The target is a DUF3077 domain-containing protein from Pseudomonas.

Target sequence: MKLKTTGVATFACDTPKGKVELLRVMPGLAAEEVLQDVVKMLSCMTELTRRAMARPDDVEVLMRSGYYLNGMAKALVEDLLLGLHGESGATAH

Starting nanobody, numbered sequentially along the chain: QVQLVESGGGLVQAGGSLRLSCAASGITVSDYAIAWYRQDPGKQRALVARIYDDGDTYYDDSVKGRFTISRDNAKNTVHLQMNSLKPEDTAVYYCNAINKDTKDQYWGQGTQVTVSS

The predicted pose of the binder on its target:
């Protein structure tokens, strides 16, 4: 696959003062490698969720970890989708 | 209607310079991440440089120190100053605009740059 990240998508985190953009996707990363990492992030989120259901005392930290992994995975996928749309390519509408 | 119009391409000797311009209509360039991509025959477009809405810039390693991206908000135009050109820089160069919030994306029609030895 020749698709690469555009570097435009961001992860925005909720704070008491509103959303803050914490991270930007690096441009030029190969899509297949990025998607493999996204699959790993989703797998980690599944395990974090399972452990949170079993360990009430740890729920906050486990779900907070999942929140950041979800945000990063979403940003990576959104960035690749921007790249796919750009590759189909006509600019006049 | 949104348009991005590239200009400034052409034929130049190795070691020379060109200045590409991307004039935008229908959008305000400072609301967008504006980039230059290049396309070699038979290959996909590759990112060369990007200027973000906050003014931050990104350059591919192959052009750092030789190319400079800049934005003129008053003229609603983005430029790529291309110095110390090499035959390897020969390609069609495209202007690209992406708004990270709305996901709107636009491309220009491209301008040919040819660097002869």
């Amino acid at each position: 696959m020749k698709l690469k990240t555009t570097g435009v998508a961001t992860f925005a985190c909720d704070t008491p003062k509103g959303k803050v953009e914490l991270l930007r996707v690096m441009p030029g990363l190969a899509a297949e490698e990025v998607l493999q990492d996204v699959v790993k992030m989703l797998s980690c989120m599944t395990e974090l969720t399972r452990r949170a259901m079993a360990r009430p005392d740890d729920v906050e930290v486990l779900m907070r970890s999942g929140y950041y992994l979800n945000g990063m995975a979403k940003a990576l996928v959104e960035d690749l989708l921007l790249g796919l749309h750009g590759e189909s390519g006509a600019t006049a509408h | 209607q949104v348009q991005l119009v590239e200009s400034g391409g052409g034929l130049v000797q190795a070691g020379g310079s060109l200045r590409l311009s991307c004039a935008a209509s229908g959008i305000t360039v400072s609301d967008y991440a504006i980039a230059w991509y290049r396309q070699d025959p038979g290959k996909q477009r590759a990112l060369v440089a990007r200027i973000y809405d906050d003014g931050d810039t990104y350059y591919d390693d192959s052009v750092k120190g030789r190319f400079t991206i800049s934005r003129d908000n008053a003229k609603n135009t983005v430029h790529l100053q291309m110095n110390s050109l090499k035959p390897e820089d020969t390609a069609v160069y495209y202007c690209n605009a992406i708004n990270k919030d709305t996901k709107d994306q636009y491309w220009g029609q491209g301008t040919q740059v040819t660097v002869s030895s």

All structures and binding effects described here are computed predictions, and none has been tested experimentally.

## Round 1: position 53

The binder's Asp53, in CDR2, has no consistent contact with the target. Is D53W a favorable change? No, it is predicted to weaken binding.

Trp53 does rest against the target's Val8 and Arg24, but the pose shifts. The binder gains some contacts while losing others, including those of its Arg50 with the target's Val8 and its Ile98 with the target's Leu82. The rearrangement may cost more than the ring earns.

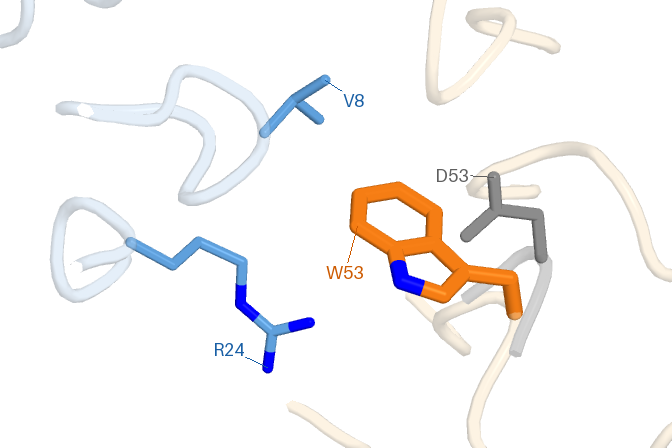
D53W beside the target's Val8 and Arg24, with the old side chain in gray, the new one in orange and target residues in blue. Each close-up shows one of several predicted models, with close polar atoms joined by dashes; the text counts only contacts that most of the models share.

## Round 2: positions 52, 98 and 100

The binder's Tyr52 lies against the target's Gly7 and Arg24, hydrogen bonding to the Gly7 backbone. In CDR3, Ile98 touches the target's Val8 and Leu82, and Lys100 forms a salt bridge with its Glu21. Can a variant with Y52K, I98V and K100R out-bind the starting design? No, it is predicted to fall far short.

The model finds no reliable pose. Replacing an aromatic ring with a positive charge near the target's Arg24 is a plausible cause, though the three mutations cannot be separated.

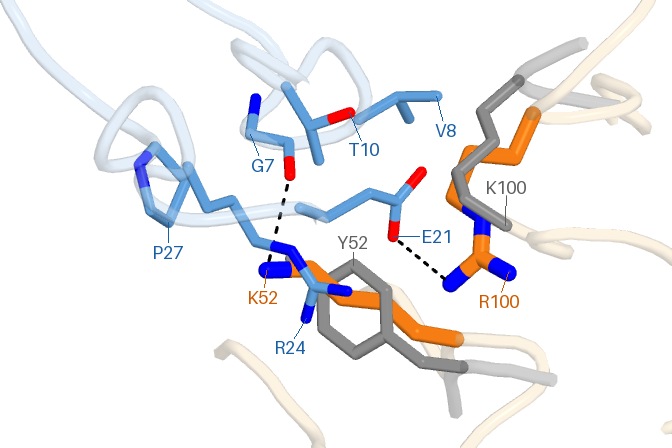
Y52K and K100R, with the target's Gly7, Val8, Glu21 and Arg24.

## Round 3: position 105

The binder's Gln105, in CDR3, hydrogen bonds to the backbone of the target's Leu82. Would a colleague be right to expect poorer binding from Q105I? No, predicted binding is comparable, and the starting design remains the current lead.

Ile105 nestles among the target's Leu82, His85, Thr91 and Ala92, with a backbone hydrogen bond to Ala92. The glutamine's bond disappears, as does the one from the binder's Tyr52 to the target's Gly7, so gains and losses may cancel.

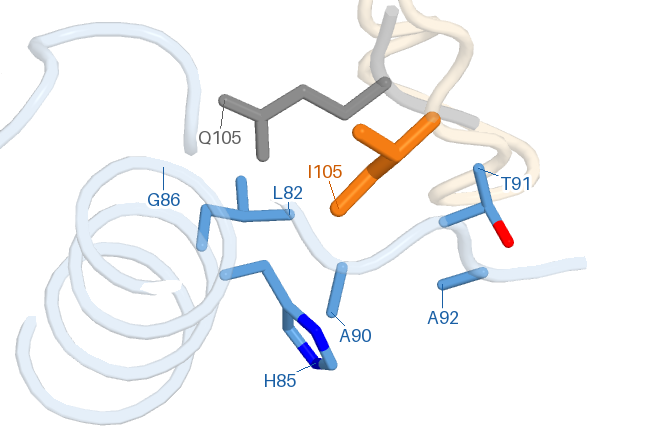
Q105I among the target's Leu82, His85, Thr91 and Ala92.

## Round 4: positions 58, 103 and 106

The binder's Tyr58 sits against the target's Pro27, Lys103 meets its Leu82, and Tyr106 grazes its Thr91. True or false: with Y58R, K103R and Y106D, the binder falls behind the current lead? True, it is predicted to bind less well.

Arg103 adds a salt bridge to the target's Glu78, but Arg58 trades the target's Pro27 for Met26, and Asp106 finds no stable partner. Aromatic rings suit proline, so losing that pairing may contribute.

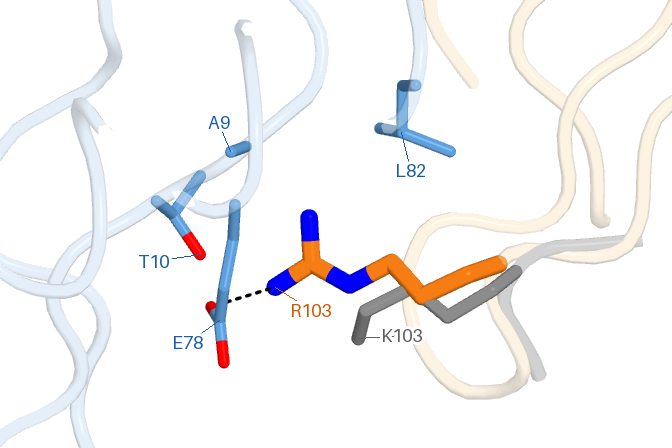
K103R with the target's Ala9, Glu78 and Leu82.

## Round 5: position 56

The binder's Asp56, in CDR2, forms a salt bridge with the target's Arg24. What happens to affinity with D56T? Predicted affinity holds steady, and the current lead stays.

Thr56 hydrogen bonds to the same arginine. The charge at 56 seems dispensable, perhaps because the binder's Asp54 also pairs with that residue.

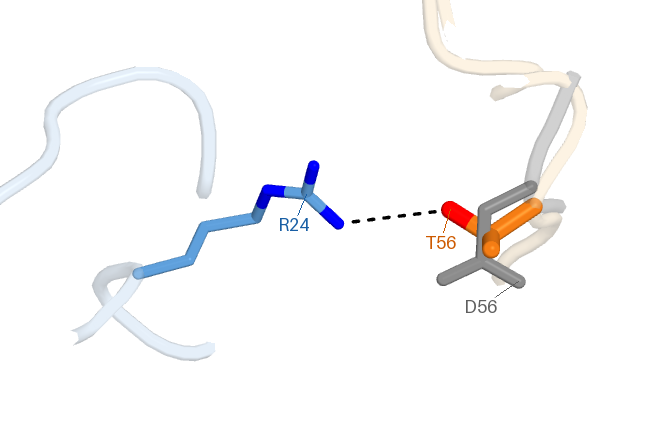
D56T next to the target's Arg24.

## Round 6: positions 53, 56 and 106

In the current lead, Asp53 has no regular partner, Asp56 pairs with the target's Arg24, and Tyr106 only brushes its Thr91. Is the combination of D53W, D56E and Y106D favorable? Yes, predicted binding improves, and this becomes the current lead.

Trp53 covers the target's Val8 and Arg24, Glu56 hardly reaches that arginine, and Asp106 hydrogen bonds to the target's His93. The pose shifts, loosening the binder's Arg50 and bringing its framework residues Tyr37, Gln44 and Arg45 against the target's Gly86 and Glu87. D53W and Y106D each appeared in a losing variant earlier, so the benefit seems to depend on the combination.

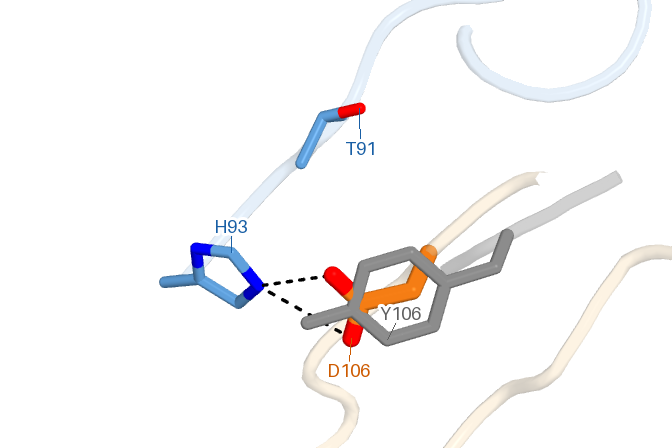
Y106D near the target's Thr91 and His93.

## Round 7: position 98

The binder's Ile98 touches two hydrophobic target residues, Val8 and Leu82. Can I98M out-bind the current lead? No, its predicted binding is far weaker.

Met98 touches the same pair, so the contacts do not explain the drop. A rigid, branched side chain may fit here better than a long, flexible one.

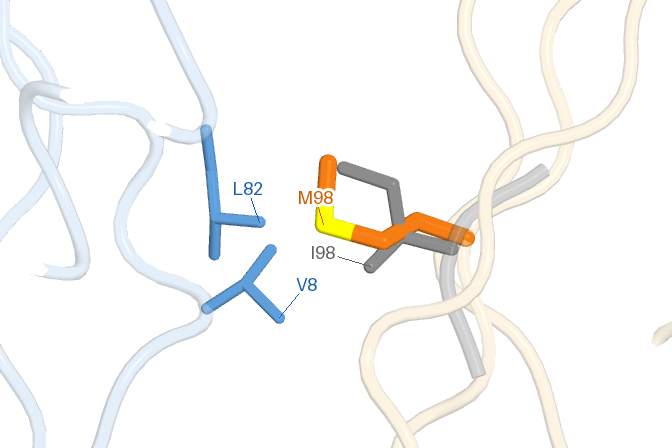
I98M with the target's Val8 and Leu82.

## Round 8: position 105

The binder's Gln105 now makes a backbone hydrogen bond with the target's Ala92. Is it fair to suspect that Q105R binds more poorly? Yes, and the predicted loss is large.

No dependable pose emerges. A long, charged arginine may be hard to accommodate beside the target's Leu82 and His85.

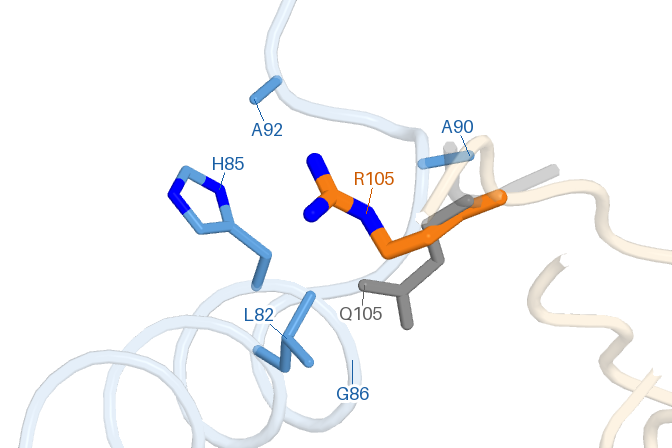
Q105R with the target's Leu82, His85 and Ala92.

## Round 9: positions 50, 98 and 103

The binder's Arg50 skims the target's Thr6 and Val8, while Ile98 and Lys103 both lean on its Val8 and Leu82. True or false: R50N, I98V and K103S together leave the binder worse off? True, predicted binding weakens.

Asn50 stays marginal and Val98 keeps both partners, but Ser103 scarcely reaches the target. Lysine's long hydrocarbon stem may have been useful cover for this hydrophobic patch. The binder's Lys100 regains its salt bridge to the target's Glu21, which apparently does not compensate.

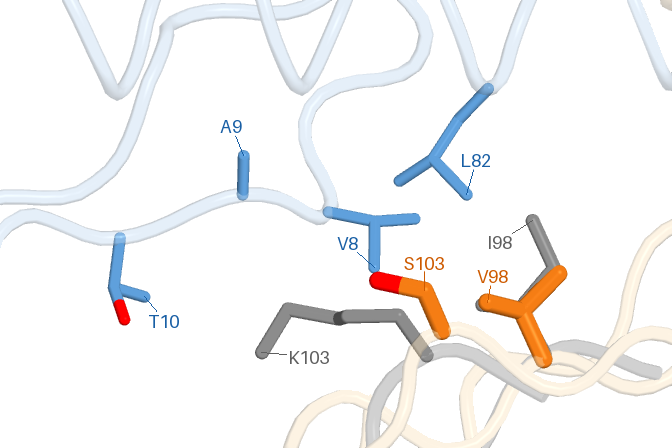
K103S and I98V near the target's Val8 and Leu82.

## Round 10: position 105

Gln105 in the current lead still holds the target's Ala92 through its backbone. What happens to affinity when Q105I is introduced on this background? Predicted affinity rises, making this the current lead.

Ile105 keeps the backbone bond and adds packing against the target's Leu82, His85, Thr91 and Ala92. The binder's Trp107 also gains contact with the target's Thr91. This mutation was neutral in round 3, but here the backbone bond is already in place, so the hydrophobic contacts may come at less cost.

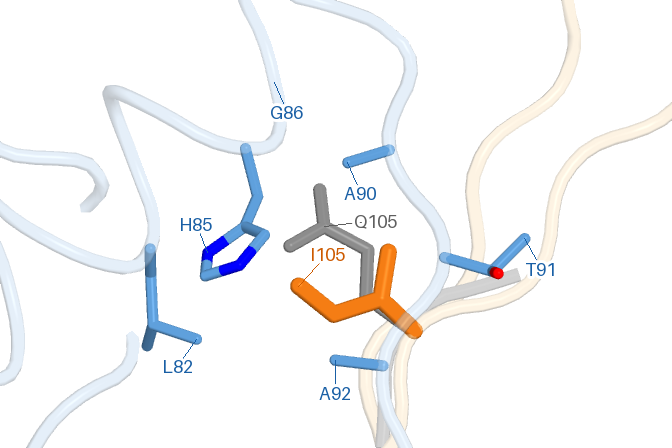
Q105I surrounded by the target's Leu82, His85, Thr91 and Ala92.

## Round 11: positions 50, 100 and 104

The binder's Arg50 lightly touches the target's Thr6 and Val8, Lys100 just reaches its Glu21, and Asp104 rests on its His93. Are R50K, K100R and D104E favorable together? No, they are predicted to be strongly unfavorable.

Every charge is preserved, yet the model cannot settle on a pose. The earlier contacts offer little explanation. K100R was also present in round 2, but is never tested alone.

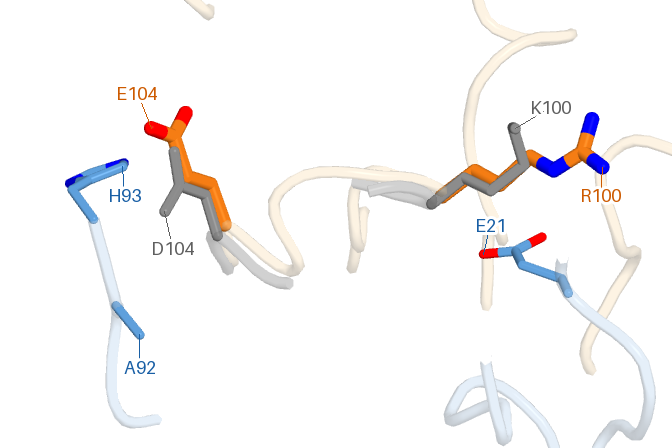
D104E and K100R, with the target's Glu21, Ala92 and His93.

## Round 12: position 53

The binder's Trp53 spans the target's Val8 and Arg24. Can W53Y out-bind the current lead? No, it falls short in the prediction.

Tyr53 loses the target's Arg24 and only grazes Val8. In this pose, tryptophan's larger ring seems necessary to reach both.

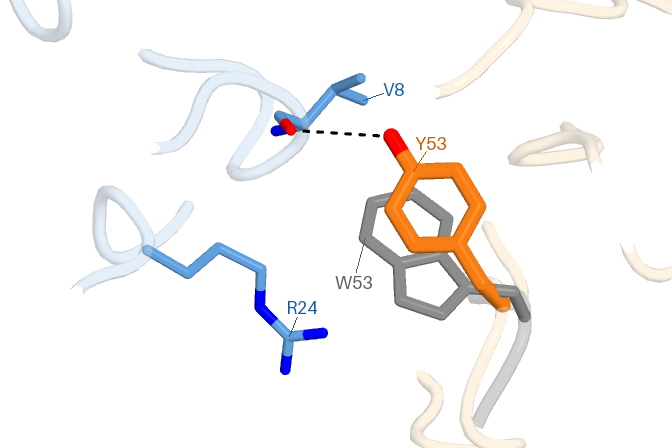
W53Y beside the target's Val8 and Arg24.

## Round 13: position 56

The binder's Glu56 makes only slight contact with the target's Arg24. Would a colleague be right that E56D binds more poorly? No, predicted binding is comparable, and the current lead keeps Glu56.

Asp56 restores the salt bridge without a clear benefit. This suggests that the glutamate contributed little to the gain in round 6.

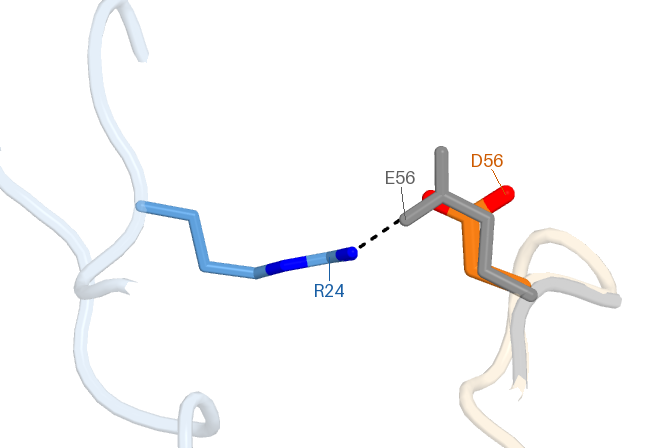
E56D next to the target's Arg24.

## Round 14: positions 54, 58 and 106

The binder's Asp54 forms a salt bridge with the target's Arg24, Tyr58 covers its Pro27 and Gly28, and Asp106 hydrogen bonds to its His93. True or false: with D54Q, Y58L and D106T, the binder no longer matches the current lead? True, it is predicted to bind much less well.

Gln54 gives up the salt bridge, Leu58 retains only the proline, and Thr106 lets go of the histidine. Any of these losses could contribute.

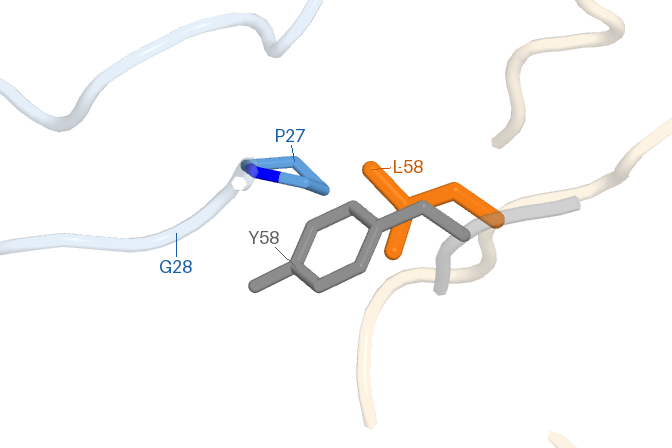
Y58L with the target's Pro27 and Gly28.

## Round 15: positions 52, 56 and 98

The binder's Tyr52 hydrogen bonds to the backbone of the target's Thr6 and lies against its Gly7 and Arg24. Glu56 brushes that arginine, and Ile98 touches the target's Val8. What happens to affinity with Y52F, E56R and I98L? Predicted affinity falls.

Leu98 keeps its contact, but Phe52 lacks the hydroxyl and loses the hydrogen bond. Arg56 puts a positive charge near the target's Arg24, and the binder's Asp54 loses its salt bridge there. Repulsion and the missing bond are both plausible causes.

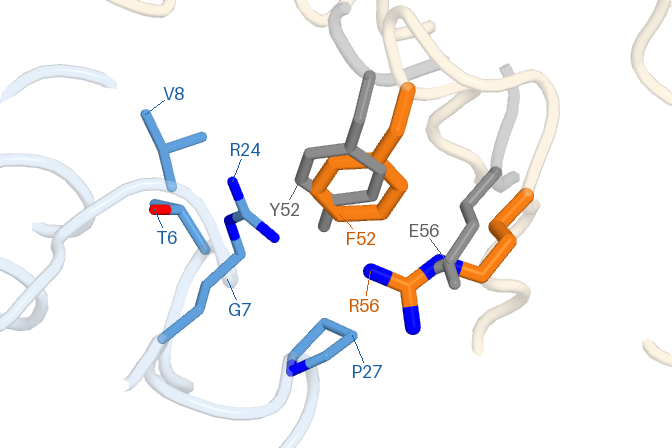
Y52F and E56R, with the target's Thr6, Gly7, Arg24 and Pro27.

## Round 16: position 56

The binder's Glu56 remains at the fringe of the target's Arg24. Is E56L a favorable change? It is predicted to be neutral, so the current lead stands.

Leu56 makes equally little contact, and the binder's Tyr52 slips off the arginine at no evident cost. Position 56 seems to accept acidic, polar and hydrophobic side chains alike.

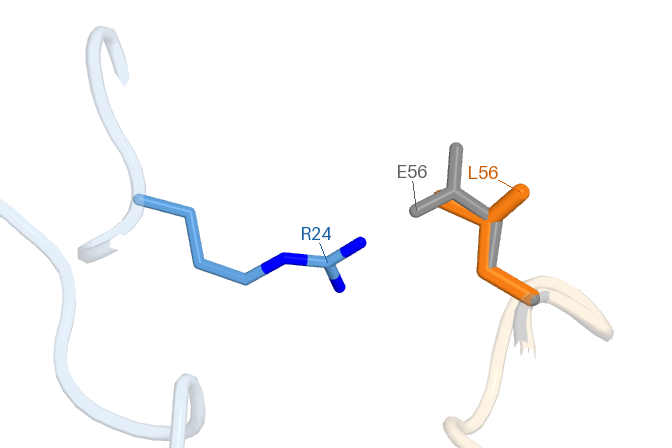
E56L near the target's Arg24.

## What this target wants

The best design is the one from round 10, carrying D53W, D56E, Q105I and Y106D. It has a confidently modeled interface and is predicted to bind far better than the starting nanobody.

Final sequence: QVQLVESGGGLVQAGGSLRLSCAASGITVSDYAIAWYRQDPGKQRALVARIYWDGETYYDDSVKGRFTISRDNAKNTVHLQMNSLKPEDTAVYYCNAINKDTKDIDWGQGTQVTVSS

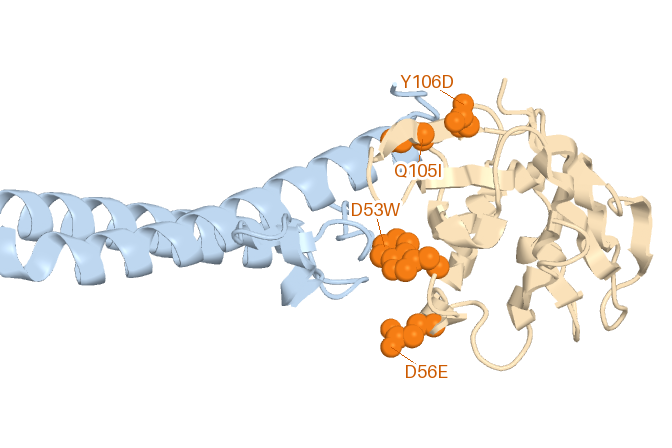
The final complex, with the target in pale blue, the binder in pale orange and the side chains that differ from the start as orange spheres.

Around the target's Val8 and Arg24, the predictions favor tryptophan at binder position 53 and isoleucine at 98. The target's C-terminal stretch suits isoleucine at 105, with nearby framework residues, including Arg45 and Trp107, adding backbone hydrogen bonds.

Evidence from combined mutations is less direct, but supports keeping the binder's Tyr52 for its hydrogen bond, Asp54 for the target's Arg24, Tyr58 for its Pro27, Lys103 for its Val8 and Leu82, and Asp106 for its His93. Position 56 has room to vary.

The predictions disfavor methionine at 98, arginine at 105, a smaller ring at 53 and, more tentatively, new positive charges near the target's Arg24. They also favor judging each mutation in context, since both Trp53 and Ile105 appear useful only alongside other changes.